Our target was a DUF2383 domain-containing protein from Planctomycetia.

Here was its sequence: MATPHLDTLNGLLRGELAATETYQQALRKVDSEHGALQLAQIRDEHSEAVSLLRKQIREFGGDPETSSGSWGTFAKAIESTAQLFGNGPALTALKQGEETGLSTYESAVQSHELPALTQSLINGVLLPQTRAHIATLERLQSLQHAS

And here was the minibinder we started from: MEEIIEKLAEFLKDQRNDFLYELLQRIREKRESGSFSDEEVKRALETLIAFAIFMAEQKGDPESLKEIREIEEELQS

A model of the two together, with the target as the first chain:
Amino acid sequence: MATPHLDTLNGLLRGELAATETYQQALRKVDSEHGALQLAQIRDEHSEAVSLLRKQIREFGGDPETSSGSWGTFAKAIESTAQLFGNGPALTALKQGEETGLSTYESAVQSHELPALTQSLINGVLLPQTRAHIATLERLQSLQHAS
Amino acid sequence: MEEIIEKLAEFLKDQRNDFLYELLQRIREKRESGSFSDEEVKRALETLIAFAIFMAEQKGDPESLKEIREIEEELQS
Repeated sequence: MATPHLDTLNGLLRGELAATETYQQALRKVDSEHGALQLAQIRDEHSEAVSLLRKQIREFGGDPETSSGSWGTFAKAIESTAQLFGNGPALTALKQGEETGLSTYESAVQSHELPALTQSLINGVLLPQTRAHIATLERLQSLQHAS
Repeated sequence: MEEIIEKLAEFLKDQRNDFLYELLQRIREKRESGSFSDEEVKRALETLIAFAIFMAEQKGDPESLKEIREIEEELQS
């Protein structure tokens, strides 16, 4: 199906799939460290975002994608950053990923080509959650330096 | 390897990507000090290139994407 709205929704879905994978991998590395609860909450919210996007794609008659596509490479790069450089640079990379997602959601809404249902999901849930994730990551960065 | 690092430095300055530029400087420092083996330097550069490819794709910047993929090919050869 060549519906522009479905292409946009699947692009957003790929990003949320990658975010879910990225935070899941990060939790394996920091389960005994500062911030594990906050990272688990962010992972769960990205997983919820996956479910919400899949539901909308199906409601518009599309087939939700099941893989993160090129975002999966980003998730692996985050893991490698933690192994090679430590948790500080990995948190910065996670924040950059969230900022990229924020920009993507903002652009999608500004395009005004999305159905009202999709705009409500992005403005009411996904944008606020993404902003909160960035704020949480900034707090974790500050606590890591203060400790 | 030094030629690849120099190409990445120029690319990242043109992109104004402070995070990746700083990561590159850390790679240089760890290579010069011996803290990273040759394999770890290669993994670190591959990691940096993966971020740069991702960012070029998100921006929709085909010239940047072409340039960073050429650097990737040089690292892999």

Every structure and binding outcome I describe was computed by a predictive model, and none was measured in an experiment.

## Trial 1: K30R and F36M

With K30R and F36M, the binder's predicted hold on the target loosened. K30, in the binder's second helix, had rested against target F85, whereas arginine hydrogen-bonded to the backbone of target L84. In the following loop, F36 had covered both those residues, but methionine only grazed L84. Binder R43 and A44 also slipped off this hydrophobic patch, so the new hydrogen bond apparently did not repay the lost packing. The starting design remained the running best.

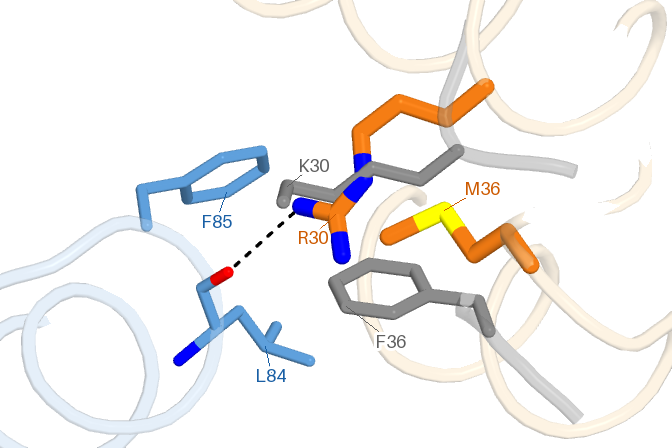
K30R and F36M beside target L84 and F85, with old side chains gray, new ones orange and target residues blue. Here and below, any dashes link polar atoms that lie close in one sampled model; some don't hold up in repeat predictions, and the text doesn't count them.

## Trial 2: T47S, F51L and F54G

Together, T47S, F51L and F54G greatly weakened predicted binding. Along the binder's third helix, T47 had met target A77 and S80, F51 had met target F74, A77, I78 and A93, and F54 had met target W71, F74 and T100. The variant had no reliable placement on the target. All three residues shrank, which probably stripped away too much packing surface.

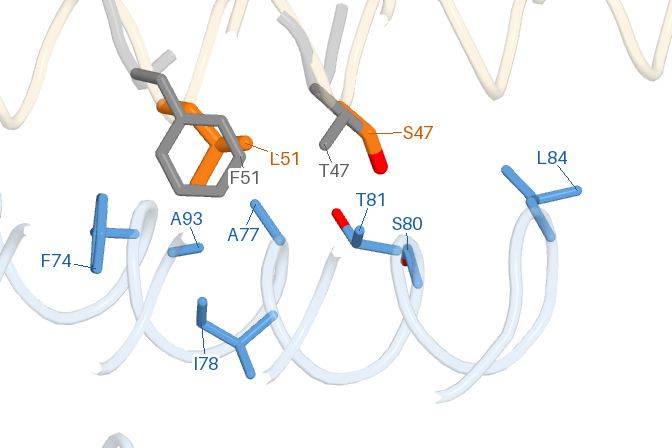
F51L and T47S with target F74, A77, I78, S80 and A93.

## Trial 3: A44Y and E57N

The binder with A44Y and E57N was a far weaker predicted hit than the running best. Its small A44 had sat against target F85, while E57 had only brushed target S70. No trustworthy complex emerged, so I can only infer that tyrosine was too bulky for a space that had held a methyl group.

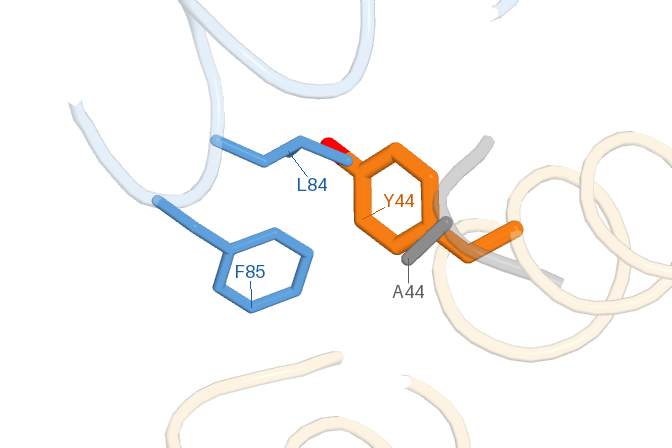
A44Y next to target L84 and F85.

## Trial 4: R26Q and E57N

R26Q and E57N were expected to leave the complex about as strong as before, and were not kept. Glutamine barely reached target F85, where binder R26 had packed, and binder K30 also left that ring. N57 made no lasting contact. These contacts seemed dispensable, which pointed to A44Y as the likelier trouble in the previous trial.

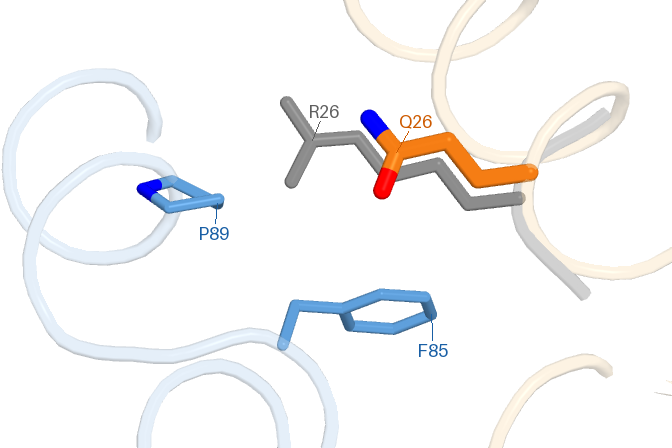
R26Q near target F85 and P89.

## Trial 5: F36V and T47H

For F36V and T47H, the prediction was much weaker binding than the running best, with no dependable bound arrangement. Valine removed the ring that had covered target L84 and F85. Histidine added a ring where a compact threonine had fitted against target A77 and S80. A gap, crowding or both could have been responsible.

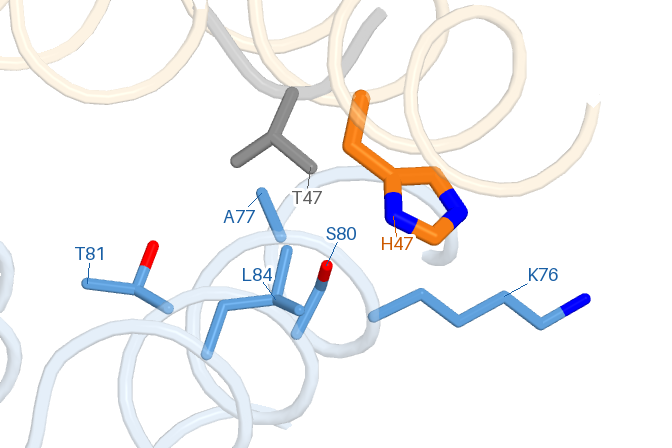
T47H among target K76, A77, S80, T81 and L84.

## Trial 6: L23W and F51I

With L23W and F51I in place, the modelled binder bound far worse, and its position was uncertain. Binder L23 had touched target F85, and tryptophan may have overfilled that spot. Isoleucine also offered less surface than F51 had spread between target F74 and A93. This trial could not separate the two effects.

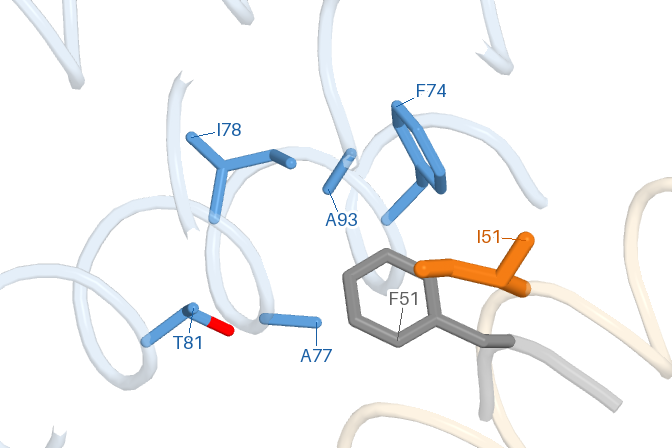
F51I facing target F74, A77, I78, T81 and A93.

## Trial 7: R43T, T47L and M55E

With R43T, T47L and M55E, the computed grip slackened sharply, leaving no credible complex to inspect. Binder R43 had hydrogen-bonded to target Q83 and leaned on L84, a reach threonine probably lacked. Leucine added bulk opposite target A77 and S80, and glutamate put a charge where methionine had packed against target Q96. Any of these could have contributed.

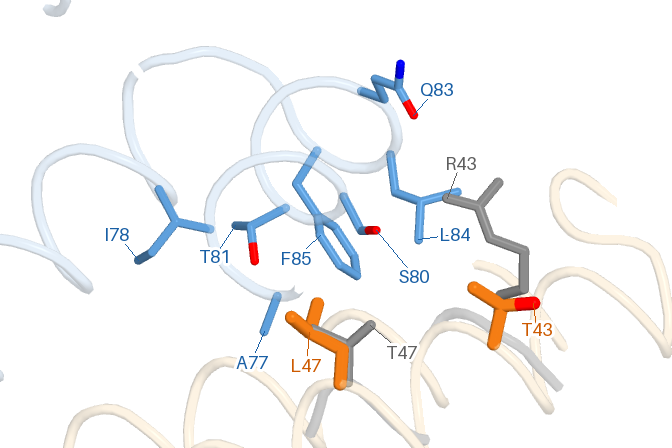
T47L and R43T alongside target A77, S80, Q83 and L84.

## Trial 8: I27L and F36I

I27L and F36I weakened binding in the prediction. Binder I27 had touched target F85, and F36 both L84 and F85, but neither replacement kept a stable contact. Binder K30 and R43 lost their packing there too. Notice that both substitutions stayed hydrophobic, which suggested that this patch also depended on shape and reach.

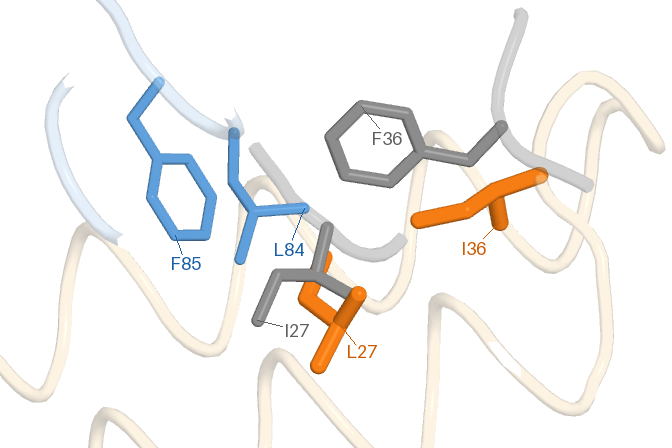
F36I and I27L with target L84 and F85.

## Trial 9: F19H, R43S and F54M

Carrying F19H, R43S and F54M, the binder was a much poorer computed hit than the running best and could not be placed reliably. Its F19 had nestled among target P89, T92, A93 and Q96, where the more polar histidine may have been harder to bury. But the arginine that bonded to target Q83 and the ring against target W71 and F74 were gone as well, so the cause stayed open.

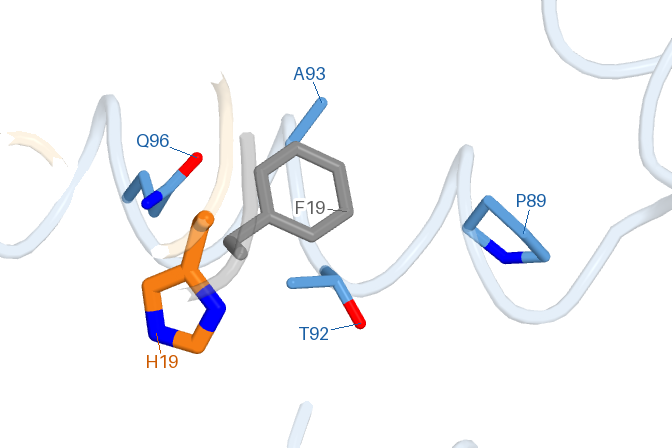
F19H amid target P89, T92, A93 and Q96.

## Trial 10: I27K, A44S and F54E

I27K, A44S and F54E were expected to weaken the complex severely, and no convincing binding mode appeared. Binder I27 and A44 had flanked target F85, while F54 had met target W71, F74 and T100. Burying charged or polar groups without partners costs energy, and that probably counted against these substitutions.

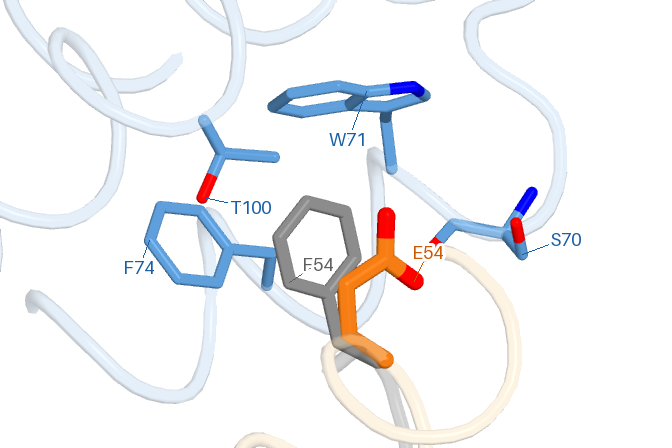
F54E, laid onto the earlier design's pose, with target S70, W71, F74 and T100.

## Trial 11: F19Y, R26P and F54Y

The computed verdict on F19Y, R26P and F54Y was far weaker binding, without a clear placement. Proline, which lacks a backbone amide hydrogen, may have disrupted the binder's second helix where R26 had met target F85. The tyrosines added hydroxyls to rings that had faced target P89 and F74, respectively, but their effects could not be separated from the proline's.

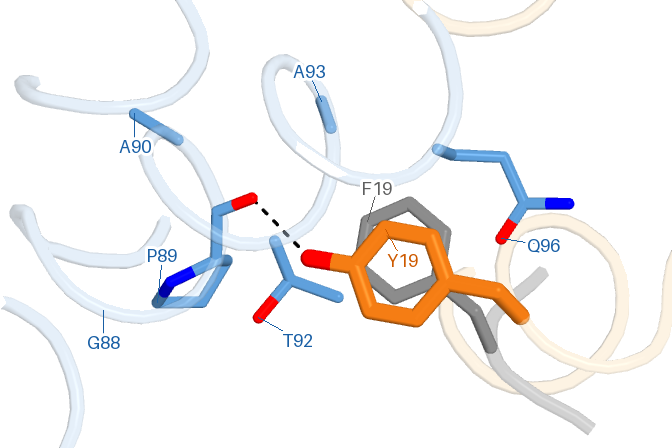
F19Y near target P89, T92, A93 and Q96.

## Trial 12: F51R and E57P

With F51R and E57P in place, the binder was predicted to bind much worse, and its orientation was unresolved. Arginine brought a charge to the hydrophobic surface around target F74, A77 and I78. Binder E57 had hardly touched the target, but a proline there could have distorted the third helix. We still had the starting design as the running best.

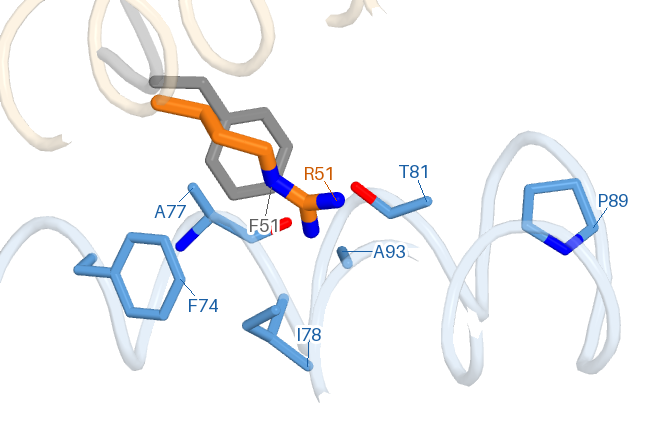
F51R, overlaid on the earlier design's pose, with target F74, A77, I78 and A93.

## Trial 13: F36W and A50T

With F36W and A50T, the predicted hold tightened. Tryptophan kept the loop's contacts with target L84 and F85, using a broader ring. Threonine packed against target T73 and A77, which alanine had only skimmed. Binder L48 also gained contact with target F85 as binder K30 lost it. Fuller packing at either site may have helped, and both substitutions entered the running best.

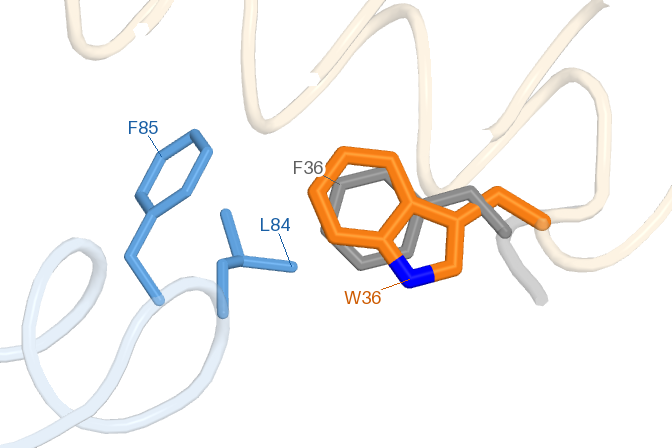
F36W against target L84 and F85.

## Trial 14: F19Q and L48F

F19Q and L48F sharply reduced predicted binding, leaving no well-defined complex. Glutamine replaced the ring seated among target P89, T92, A93 and Q96 with a flexible polar chain. Phenylalanine enlarged a binder residue that already reached target F85. Lost packing and crowding were both plausible, and neither substitution was kept.

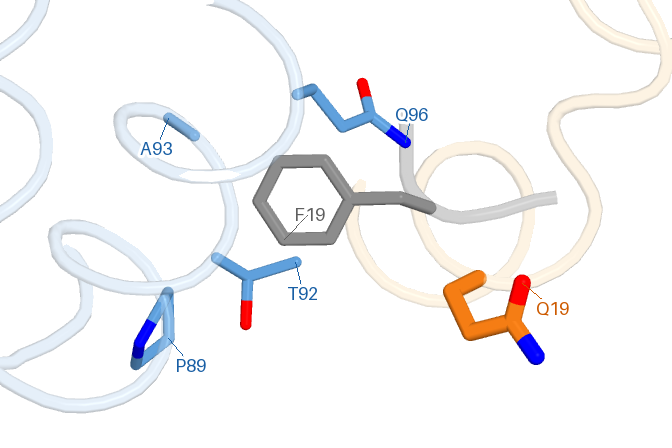
F19Q, placed on the earlier design's pose, with target P89, T92, A93 and Q96.

## Trial 15: E40R, F54Y and Q58M

The binder with E40R, F54Y and Q58M was a stronger predicted hit than the running best. R40 settled on target L84, which glutamate had scarcely reached. Y54 kept target F74 and T100 and regained W71. Where Q58 had met only target T100, M58 added G15 and T104, with a backbone hydrogen bond to T104. Elsewhere, binder N17 hydrogen-bonded to target Q96, and binder L48 left target F85.

The wider footprint probably helped, though no substitution could take sole credit. All three were carried forward. Since tyrosine was tolerated at position 54 here, F19Y and R26P became the likelier culprits in trial 11.

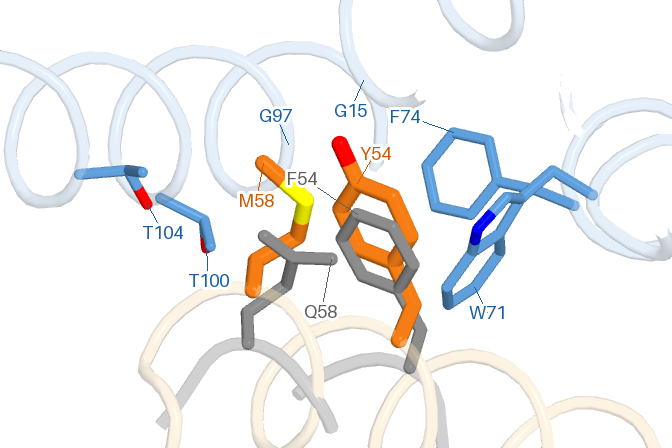
Q58M and F54Y with target G15, W71, F74, T100 and T104.

## Trial 16: F51I and E57Q

F51I and E57Q were expected to strengthen the complex, and both joined the running best. Glutamine packed against target W71, which glutamate had only grazed. Yet I51 kept just target F74, giving up A77, I78 and A93, and binder M55 left target Q96. A neutral side chain beside W71 may have helped, but the contacts did not fully explain the gain. Remember that F51I had fared badly alongside L23W in the starting design, so a combination's result was no verdict on each member.

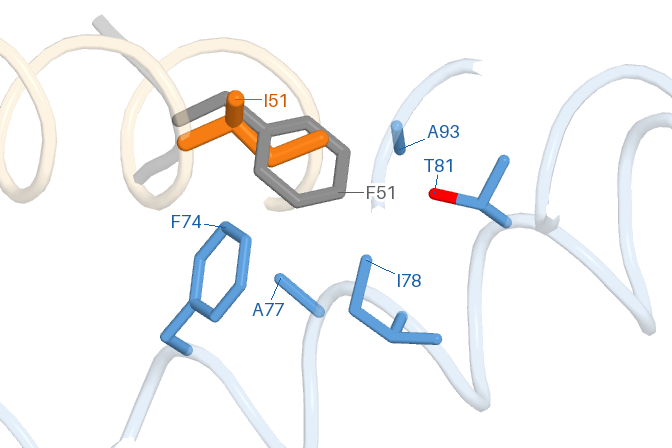
F51I beside target F74, A77, I78, T81 and A93.

## Trial 17: L23Q and Y54L

For L23Q and Y54L, predicted binding fell far below the running best, with no reliable structure for the pair. Glutamine put a polar group where binder L23 had met target F85. Leucine removed the binder ring that by then packed only on target F74. Either change may have undermined an anchor.

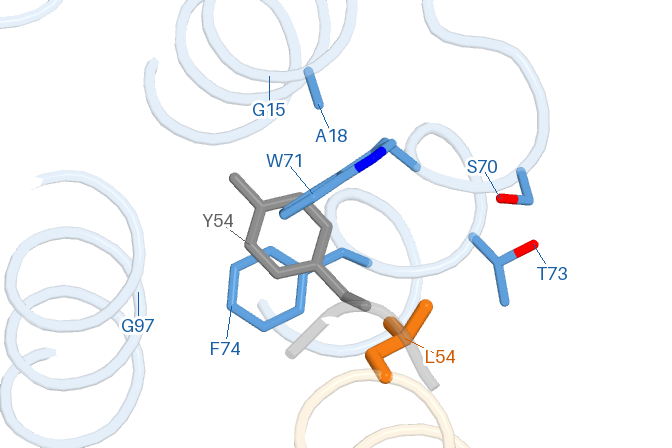
Y54L near target S70, W71, T73 and F74.

## Trial 18: R43A and Q57L

With R43A and Q57L in place, the model suggested poorer binding, and the running best stood. Binder R43 was by then only brushing target L84, as did alanine, and leucine lay against target W71 as glutamine had. Binder K59 lost its contact with target T100, but otherwise the contacts offered little explanation.

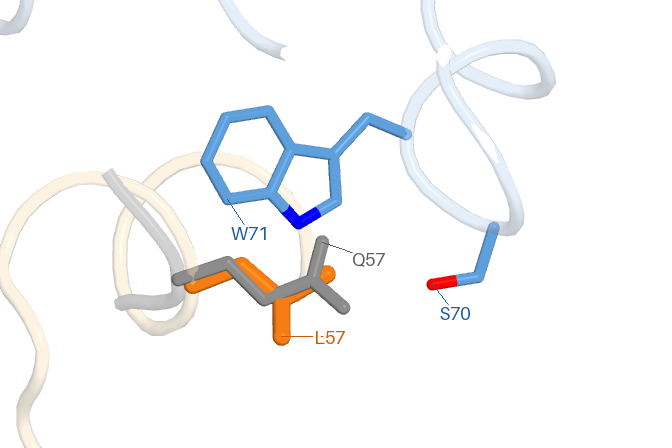
Q57L next to target S70 and W71.

## What the predictions favored

The overall best came from trial 16, and was predicted to bind far better than the start, with a confidently modelled interface. It carried F36W, E40R, A50T, F51I, F54Y, E57Q and Q58M.

Here was its sequence: MEEIIEKLAEFLKDQRNDFLYELLQRIREKRESGSWSDERVKRALETLITIAIYMAQMKGDPESLKEIREIEEELQS

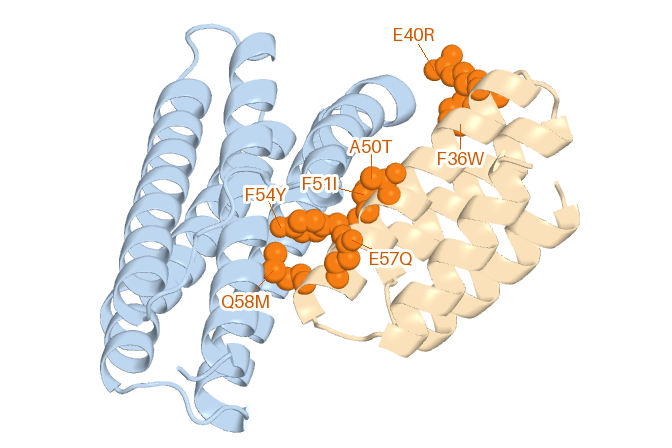
The whole final complex, with the target pale blue, the binder pale orange and side chains that differ from the start as orange spheres.

So what did this target want? Around its L84 and F85, the predictions favored hydrophobic cover from binder L23 and I27 and a large aromatic at 36, with R26 and R40 alongside. At the target's P89, T92, A93 and Q96, they favored keeping binder F19, with N17 supplying a hydrogen bond nearby.

Along the binder's third helix, they favored compact threonines at 47 and 50 around target A77, and a hydrophobic residue at 51 and an aromatic at 54 against target F74. At the end of that helix, glutamine at 57 met target W71, and a long, nonpolar methionine at 58 reached target W71, T100, G101 and T104.

Because substitutions always came in groups, these preferences remained inferences. With that caution, the predictions argued against shrinking the binder's rings at 19, 36 and 54, adding bulk at 23, 44, 47 or 48, burying charges against the target's aromatic residues, and putting proline into the contacting helices.